Biochemist: A histidine sits amid the hydrophobic side chains and lysines of a helix on our target, a bacterial plasmid stabilization protein. The target sequence is: MLYKIVLTRVAEKEYGYLFKHNRPIFERVKKALHSIALDPYQGKPLKLKLKGKWSYRVGMYRIIYSIDNNILTVFILDIGHRREVYR
The starting nanobody, numbered sequentially rather than by an antibody scheme, is: QVQLQESGGGLVQAGGSLRLSCAASGTILSLNINGWYRQAPGKERELVASIASGGYTAYADSVKGRFTISRDNAKNTVYLQMNSLKPEDTAVYYCAVLQFSSGPSLSQEGYWGQGTQVTVSS

The predicted pose of the binder on its target:
Amino acid sequence: MLYKIVLTRVAEKEYGYLFKHNRPIFERVKKALHSIALDPYQGKPLKLKLKGKWSYRVGMYRIIYSIDNNILTVFILDIGHRREVYR
Amino acid sequence: QVQLQESGGGLVQAGGSLRLSCAASGTILSLNINGWYRQAPGKERELVASIASGGYTAYADSVKGRFTISRDNAKNTVYLQMNSLKPEDTAVYYCAVLQFSSGPSLSQEGYWGQGTQVTVSS
């Protein structure tokens, strides 16, 4: 199944930031988005307060997204560093 | 801009084989997904097979085991090998490409070929 990828404002800002400041990670994130468009269910489903959302790991980064099967669209909610600063 | 040209369609008897080709020209980006779709008279267009630039393939249940999608990167050409053809496979077959932009903002661009007729007689 081929899904449309839509970045939210938060994800779009990080995507643009990586393009300008970390091209190796940017290219890996772009490849991950391509894989998600092909099969969004290969990611990890999230639980608790993030139930219904999915995560796809890219090195020290993760892509958080939701899947809308009614319109065959994946919404990229966040692209961020997995580890937060202390706590 | 991407242009797609399908070829290899035609009339074939049930049980026969055909190989469709989709030659791509223009600006082909490194991260793309090529698909074969088909549309029978009175029906909606459906995905038959897809191949991603990373090599992953997917098939509709109705063609699994009979159809094989492959890619020749040197020729920018994608193939659909169709074996054990059935009258139900009769349709116009379309090649499609979806690709991701290379800039700081993501966009997906989709392109379609003009289609090639496949007719399977019983």
């Amino acid at each position: 199944m081929l899904y449309k990828i839509v970045l939210t404002r938060v994800a779009e800002k990080e995507y643009g930031y990586l393009f300008k400041h970390n091209r190796p990670i940017f290219e890996r994130v772009k490849k991950a988005l391509h894989s998600i468009a092909l099969d969004p269910y290969q990611g990890k489903p999230l639980k608790l307060k993030l139930k219904g959302k999915w995560s796809y790991r890219v090195g020290m980064y993760r892509i958080i997204y939701s899947i809308d099967n009614n319109i065959l669209t994946v919404f990229i909610l966040d692209i961020g560093h997995r580890r937060e600063v202390y706590r | 801009q991407v242009q797609l040209q399908e070829s290899g369609g035609g009339l074939v008897q049930a049980g026969g084989s055909l190989r469709l080709s989709c030659a791509a020209s223009g600006t082909i980006l490194s991260l793309n997904i090529n698909g074969w779709y088909r549309q029978a008279p009175g029906k909606e267009r459906e995905l038959v097979a897809s191949i991603a630039s990373g090599g992953y393939t997917a098939y509709a249940d109705s063609v699994k085991g009979r159809f094989t999608i492959s890619r020749d990167n040197a020729k920018n050409t994608v193939y659909l090998q169709m074996n054990s053809l059935k009258p139900e496979d009769t349709a116009v077959y379309y090649c499609a490409v979806l690709q991701f932009s290379s800039g700081p903002s993501l966009s997906q661009e989709g392109y379609w070929g003009q289609g090639t007729q496949v007719t399977v007689s019983s």

Structural biologist: That is target His34, which the binder's CDR1 meets through Leu31, Asn32 and Ile33. CDR3 reaches the same helix, a second helix and the target's N-terminal strand. All structures and outcomes here are computed, not measured.

Biochemist: Tell me if F100W/G110Y, in CDR3, compromises binding.

Structural biologist: Yes, predicted binding is compromised. Phe100 lies against target Leu33 and His34, whereas the larger Trp100 trades Leu33 for Ala37. Tyr110 reaches target Lys4, where glycine had no steady contact. The starting design remains the incumbent, our best so far.

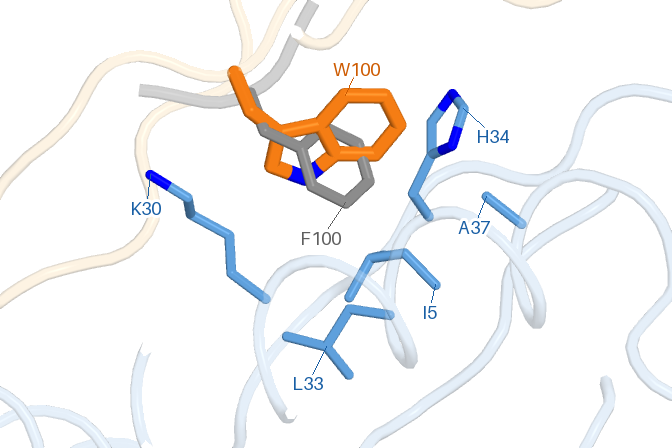
F100W near target Leu33, His34 and Ala37, with the old side chain gray, the new one orange and target residues blue. Each close-up shows one of several predicted models, with close polar atoms joined by dashes; only those that persist from model to model count as bonds in the text.

Biochemist: Does F100W alone hurt binding?

Structural biologist: Yes, it is predicted to hurt. Phenylalanine's packing on target Leu33 and His34 gives way to an uncertain placement, so the indole may be hard to accommodate in this background.

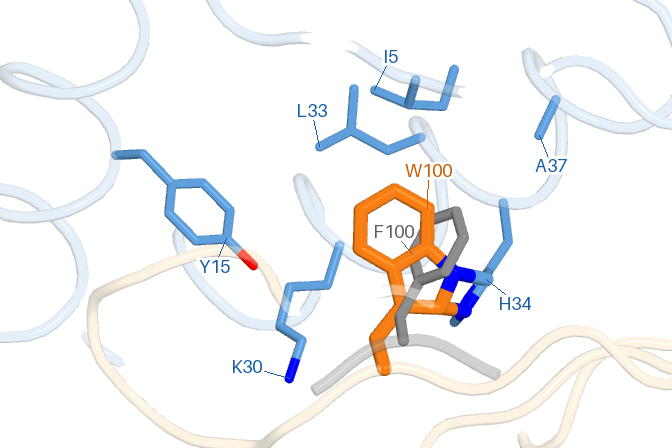
F100W beside target Lys30, Leu33 and His34.

Biochemist: How would I28T/L98V change engagement with the target?

Structural biologist: It strengthens modelled engagement, and this mutant becomes the incumbent. CDR1 position 28 has no steady contact either way, and the shorter Val98 in CDR3 only grazes target Leu2, which leucine packed against. The gains are in CDR2: Ala52 meets target His34, Ser53 hydrogen-bonds to it, and Tyr56 bonds to target Asp39. The binder may be settling differently, though neither substitution can take sole credit.

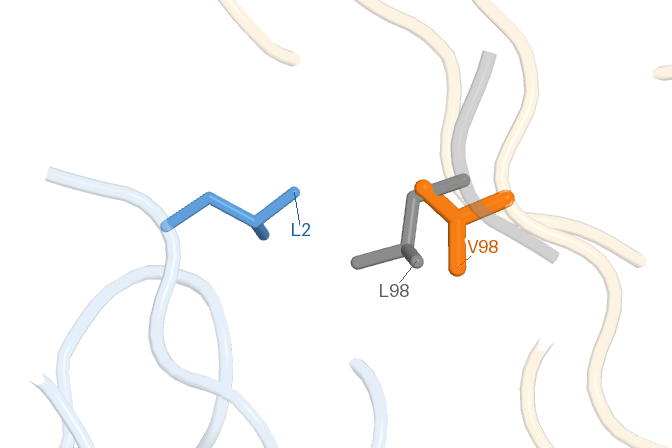
L98V next to target Leu2.

Biochemist: True or false: A52L/L106P makes it a weaker binder.

Structural biologist: True, it is predicted to be far weaker, with no reliable pose. Ala52 fits against target His34 and Leu38, and CDR3's Leu106 against target Ile5, Leu7 and Tyr15. Leucine could crowd the first spot, while proline could distort the loop and shorten its reach at the second.

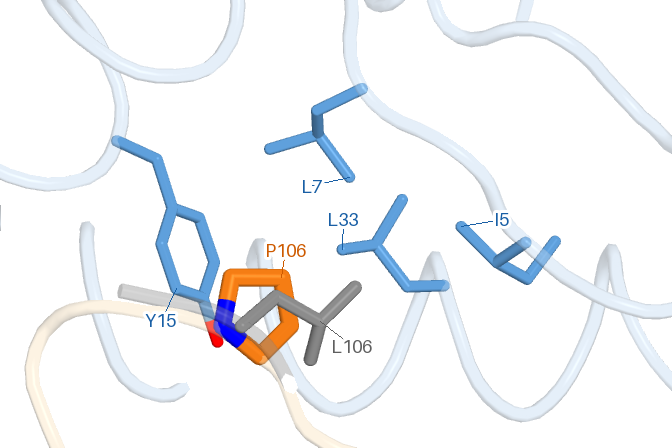
L106P with target Ile5, Leu7 and Tyr15.

Biochemist: Tell me if S53N compromises binding.

Structural biologist: No, predicted binding is intact, and the incumbent stays. Asparagine gives up serine's hydrogen bond to target His34 but rests against His34 and Lys31, while binder Gln108 loses its packing on target Ile5. That hydrogen bond seems replaceable.

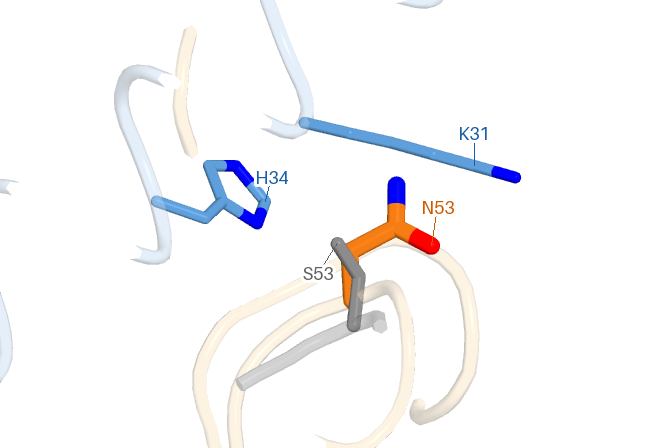
S53N near target Lys31 and His34.

Biochemist: Does I33F/A52Q hurt binding?

Structural biologist: Yes, it hurts in the model. Ile33 bridges target Leu2, His34 and Leu38; phenylalanine swaps Leu2 for Ser35. Gln52 hydrogen-bonds to target Ser35 but abandons alanine's packing, and binder Ser53 loses His34. The added bulk may push this face out of register.

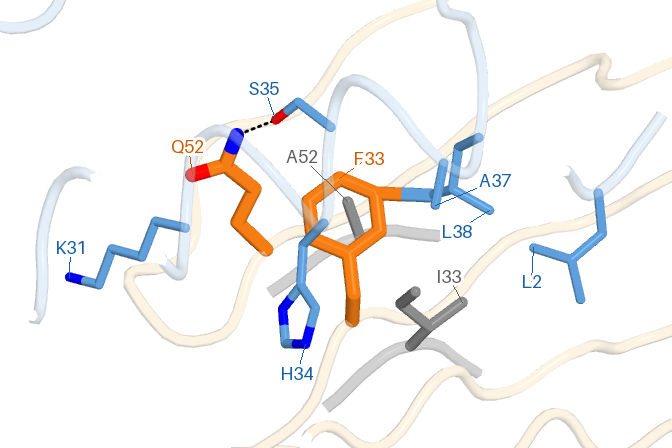
I33F/A52Q around target Leu2, His34, Ser35 and Leu38.

Biochemist: How would I33S/I51L change engagement?

Structural biologist: It greatly weakens predicted engagement. Ser33 keeps target His34 and Leu38 but misses Leu2, and CDR2 position 51 loses its faint touch on Leu38. Binder Ala52 loses both its partners, although framework Tyr37 gains contacts. A small polar serine probably fills this hydrophobic junction poorly, but Leu51 may share the blame.

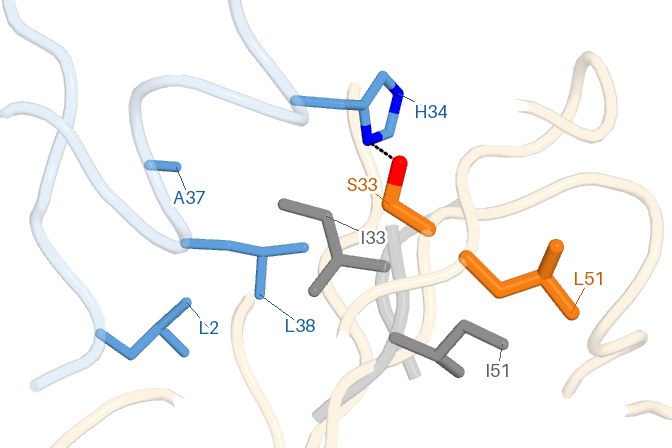
I33S/I51L with target Leu2, His34 and Leu38.

Biochemist: True or false: A52Q/S102Q makes it a weaker binder.

Structural biologist: True, it is expected to be weaker. Gln52 hydrogen-bonds to target Ser35 and keeps Leu38, but leaves His34, and the bonds from binder Ser53 and Tyr56 disappear. CDR3 position 102 is marginal with either residue. Glutamine's new bonds apparently fail to repay the disruption around it.

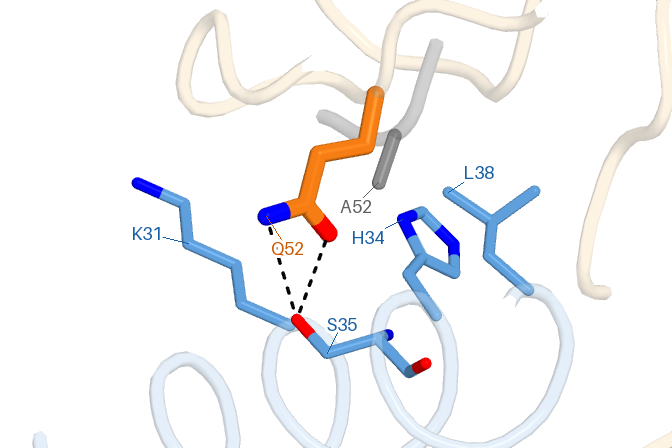
A52Q beside target His34, Ser35 and Leu38.

Biochemist: Tell me if A52K/A58M compromises binding.

Structural biologist: Yes, severely, by prediction. Lys52 lies on target Ser35 instead of His34 and Leu38. Met58, also in CDR2, reaches target Gln42, where alanine only brushed Leu38. Binder Ile33 loses target Leu2, and Ser50 loses Leu38. Position 52 looks short of room, although every enlargement has come with another substitution.

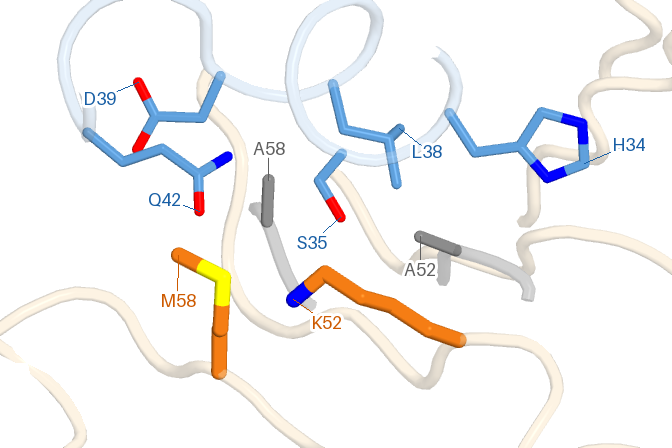
A52K/A58M near target Ser35, Leu38 and Gln42.

Biochemist: Does S50N hurt binding?

Structural biologist: No, computed binding is essentially unchanged. Both residues at this CDR2 position touch target Leu38, and binder Ala58 now joins in. A modestly larger polar group seems tolerated, but the incumbent keeps serine.

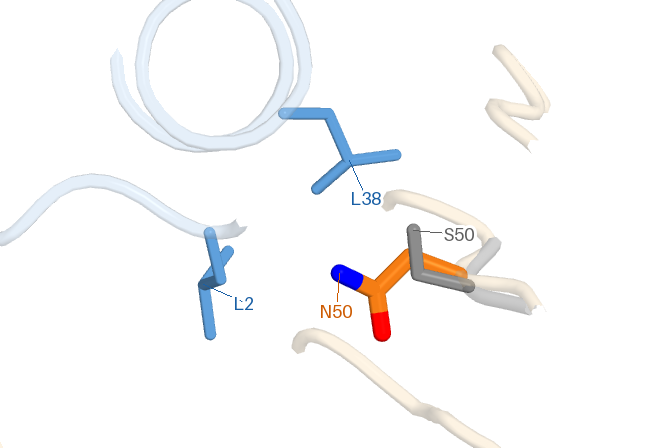
S50N with target Leu2 and Leu38.

Biochemist: How would S53G/S102K change engagement?

Structural biologist: It leaves predicted engagement about the same, so neither is kept. Gly53 hydrogen-bonds to target His34 through its backbone, standing in for serine. Lys102, like Ser102, just skims target Phe19, Phe26 and Lys30. Binder Phe100 loses target Leu33, while Ala58 gains Leu38.

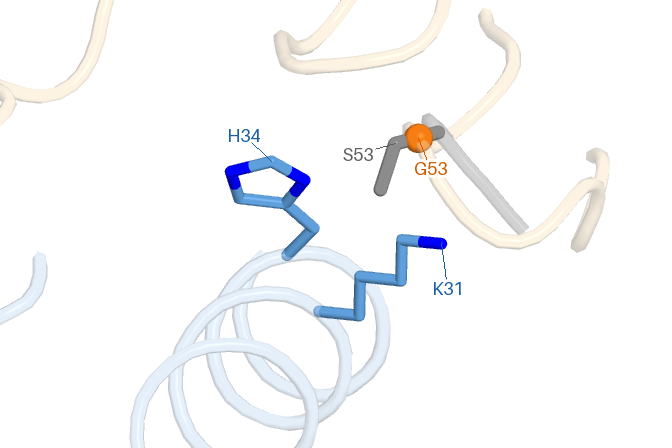
S53G next to target Lys31 and His34.

Biochemist: True or false: S107G makes it a weaker binder.

Structural biologist: True, it becomes weaker in the model. Neither residue holds a target contact, so there is no direct explanation. Binder Phe100 does lose target Lys30 and Leu33, suggesting that glycine's flexibility loosens CDR3.

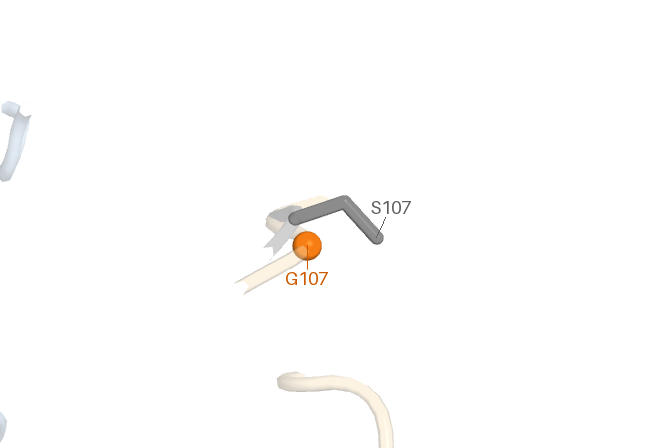
S107G, with no target residue close enough to draw.

Biochemist: Tell me if A52G/S105N compromises binding.

Structural biologist: No, binding is predicted to hold level, and the incumbent stays. Gly52 leaves target His34 and scarcely reaches Leu38, while CDR3 position 105 remains at the fringe of target Tyr15. Binder Gln108 trades packing on target Ile5 for a bond to the Tyr3 backbone. Smallness may matter more at 52 than alanine's own contacts.

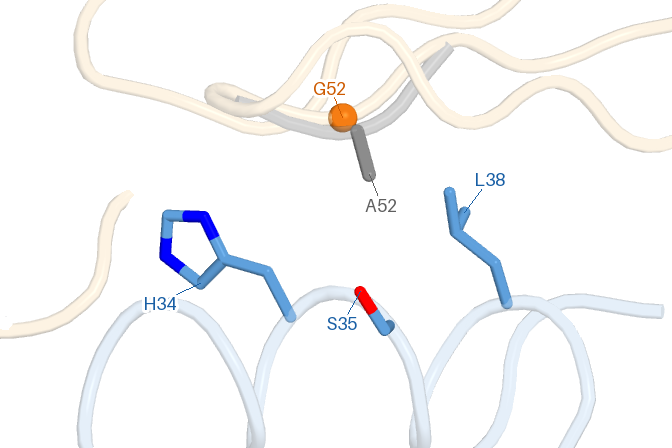
A52G near target His34, Ser35 and Leu38.

Biochemist: Does P104S/S105E hurt binding?

Structural biologist: Yes, it is predicted to hurt badly, and no dependable pose emerges. Pro104 rests on target Phe19, whereas Ser105 hardly touches Tyr15. Losing proline's rigidity and nonpolar surface could be responsible, as could the added negative charge.

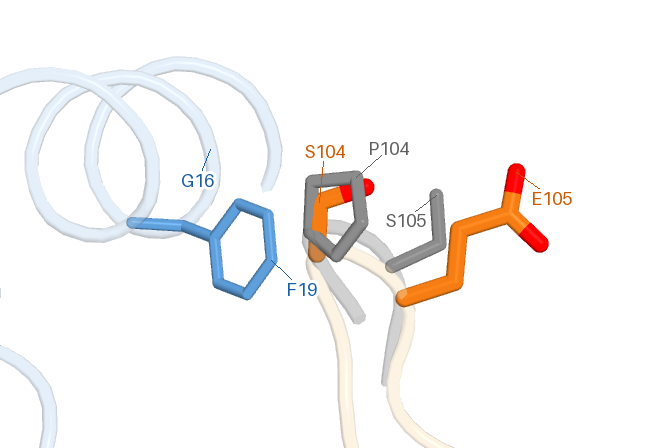
P104S/S105E with target Gly16 and Phe19.

Biochemist: How would G103Q change engagement?

Structural biologist: It sharply weakens modelled engagement, leaving the pose unresolved. Gly103 hovers by target Tyr15, Phe19 and Phe26. A long polar side chain plausibly suits neither that aromatic patch nor the loop's shape.

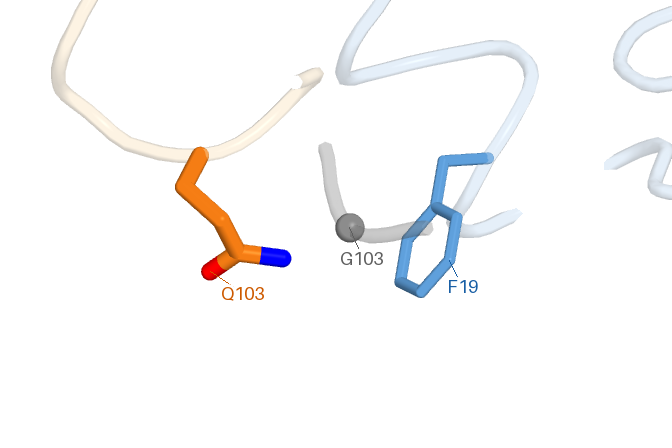
G103Q near target Phe19, with the mutant laid onto the earlier design's pose.

Biochemist: True or false: P104I/L106I makes it a weaker binder.

Structural biologist: True, it is predicted to be much weaker, again without a trustworthy pose. Pro104 meets target Phe19, and Leu106 meets Ile5, Leu7 and Tyr15. Both replacements are hydrophobic, so shape seems to count: isoleucine branches close to the backbone and lacks proline's ring. Either could be at fault.

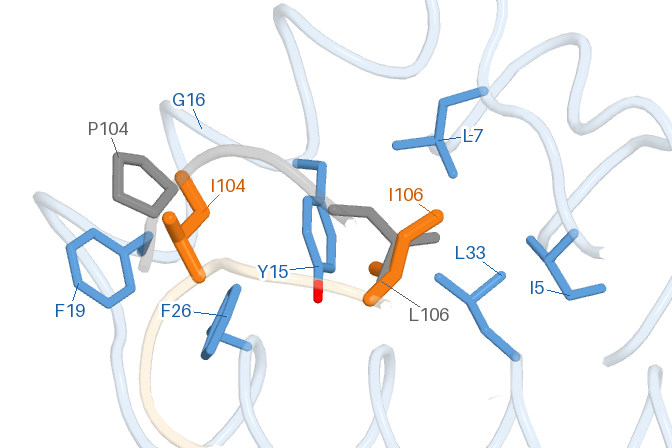
P104I/L106I among target Ile5, Leu7, Tyr15 and Phe19.

Biochemist: Tell me if Y56R/S105Y compromises binding.

Structural biologist: No, predicted binding is about equal, and the incumbent stays. Tyr56 covers target Leu38, Asp39 and Gln42 and bonds to Asp39; arginine retains only Gln42, with a hydrogen bond. Tyr105 reaches target Glu12, where serine merely neared Tyr15. Both sites may be permissive, or a gain may mask a loss.

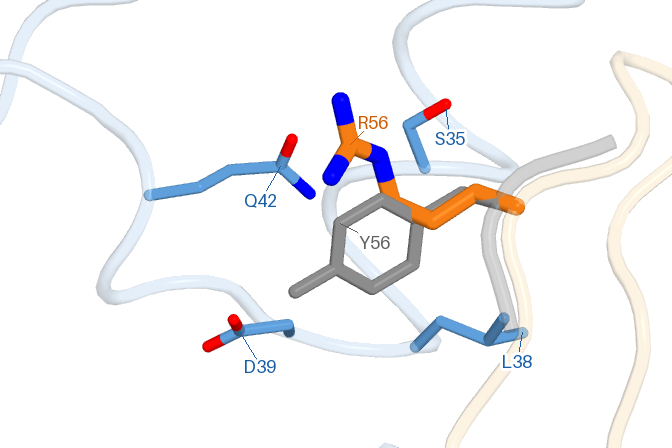
Y56R beside target Leu38, Asp39 and Gln42.

Biochemist: Does F100W/G110Y hurt binding when made on the I28T/L98V incumbent?

Structural biologist: No, it is predicted to help, and this mutant takes over. Trp100 keeps phenylalanine's contacts with target Lys30, Leu33 and His34 and extends to Ile5, though binder Leu106 loses Tyr15. Tyr110 covers target Leu2, which glycine did not engage. The same pair hurt the starting design, where Tyr110 met Lys4; perhaps the smaller Val98 now leaves it room beside Leu2.

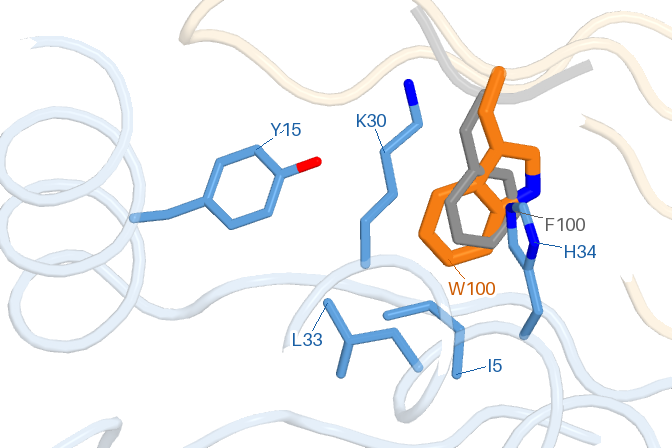
F100W among target Ile5, Lys30, Leu33 and His34.

Biochemist: How would G103P change engagement?

Structural biologist: It strengthens predicted engagement and is carried forward. Where glycine made glancing contact, proline nestles against target Tyr15, Gly16, Phe19 and Phe26. Binder Pro104 gives up Phe19, and Ser101 loses a backbone bond to target Lys30. Unlike glutamine, proline is compact and nonpolar, which probably suits the aromatic rings while stiffening the loop.

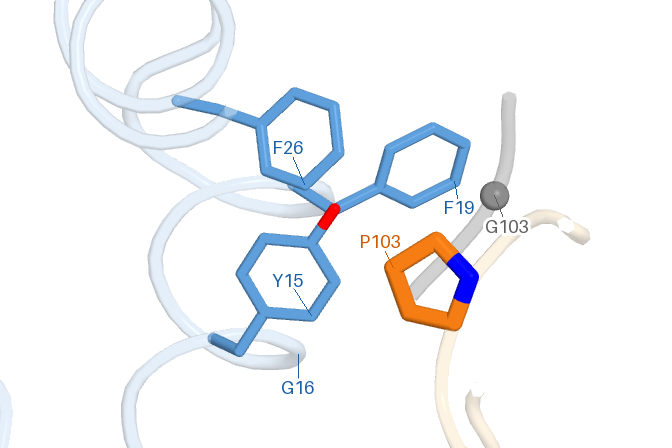
G103P with target Tyr15, Gly16, Phe19 and Phe26, the old binder laid onto the new pose.

Biochemist: Which design is best overall?

Structural biologist: The one carrying I28T/L98V/F100W/G103P/G110Y, predicted to bind far better than the start, with a confidently modelled interface. Its sequence is: QVQLQESGGGLVQAGGSLRLSCAASGTTLSLNINGWYRQAPGKERELVASIASGGYTAYADSVKGRFTISRDNAKNTVYLQMNSLKPEDTAVYYCAVVQWSSPPSLSQEYYWGQGTQVTVSS

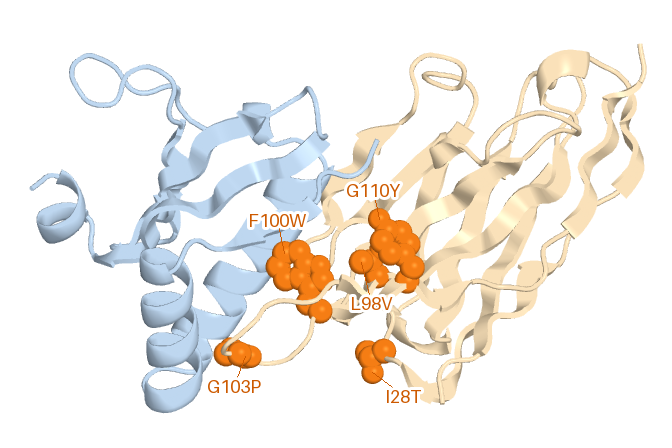
The whole final complex, target pale blue and binder pale orange, with side chains that differ from the start as orange spheres.

Biochemist: So what does this target want from a binder?

Structural biologist: The predictions favor well-fitted hydrophobic packing. Around target His34 and Leu38, that means aliphatic Ile33 and a tiny residue at 52, with more latitude at 50, 53 and perhaps 56. In CDR3, they favor Pro103 on the aromatic patch, Leu106 against target Leu7 and Tyr15, and Gln108 bonding to the Ile5 backbone. Trp100 across target Ile5, Lys30, Leu33 and His34, paired with Tyr110 on Leu2, is favored only with Thr28 and Val98 in place.

They disfavor glutamine at 103 and glycine at 107. On the less direct evidence of paired substitutions, they also argue against bulk at 52, serine or phenylalanine at 33, and replacing Pro104 or Leu106.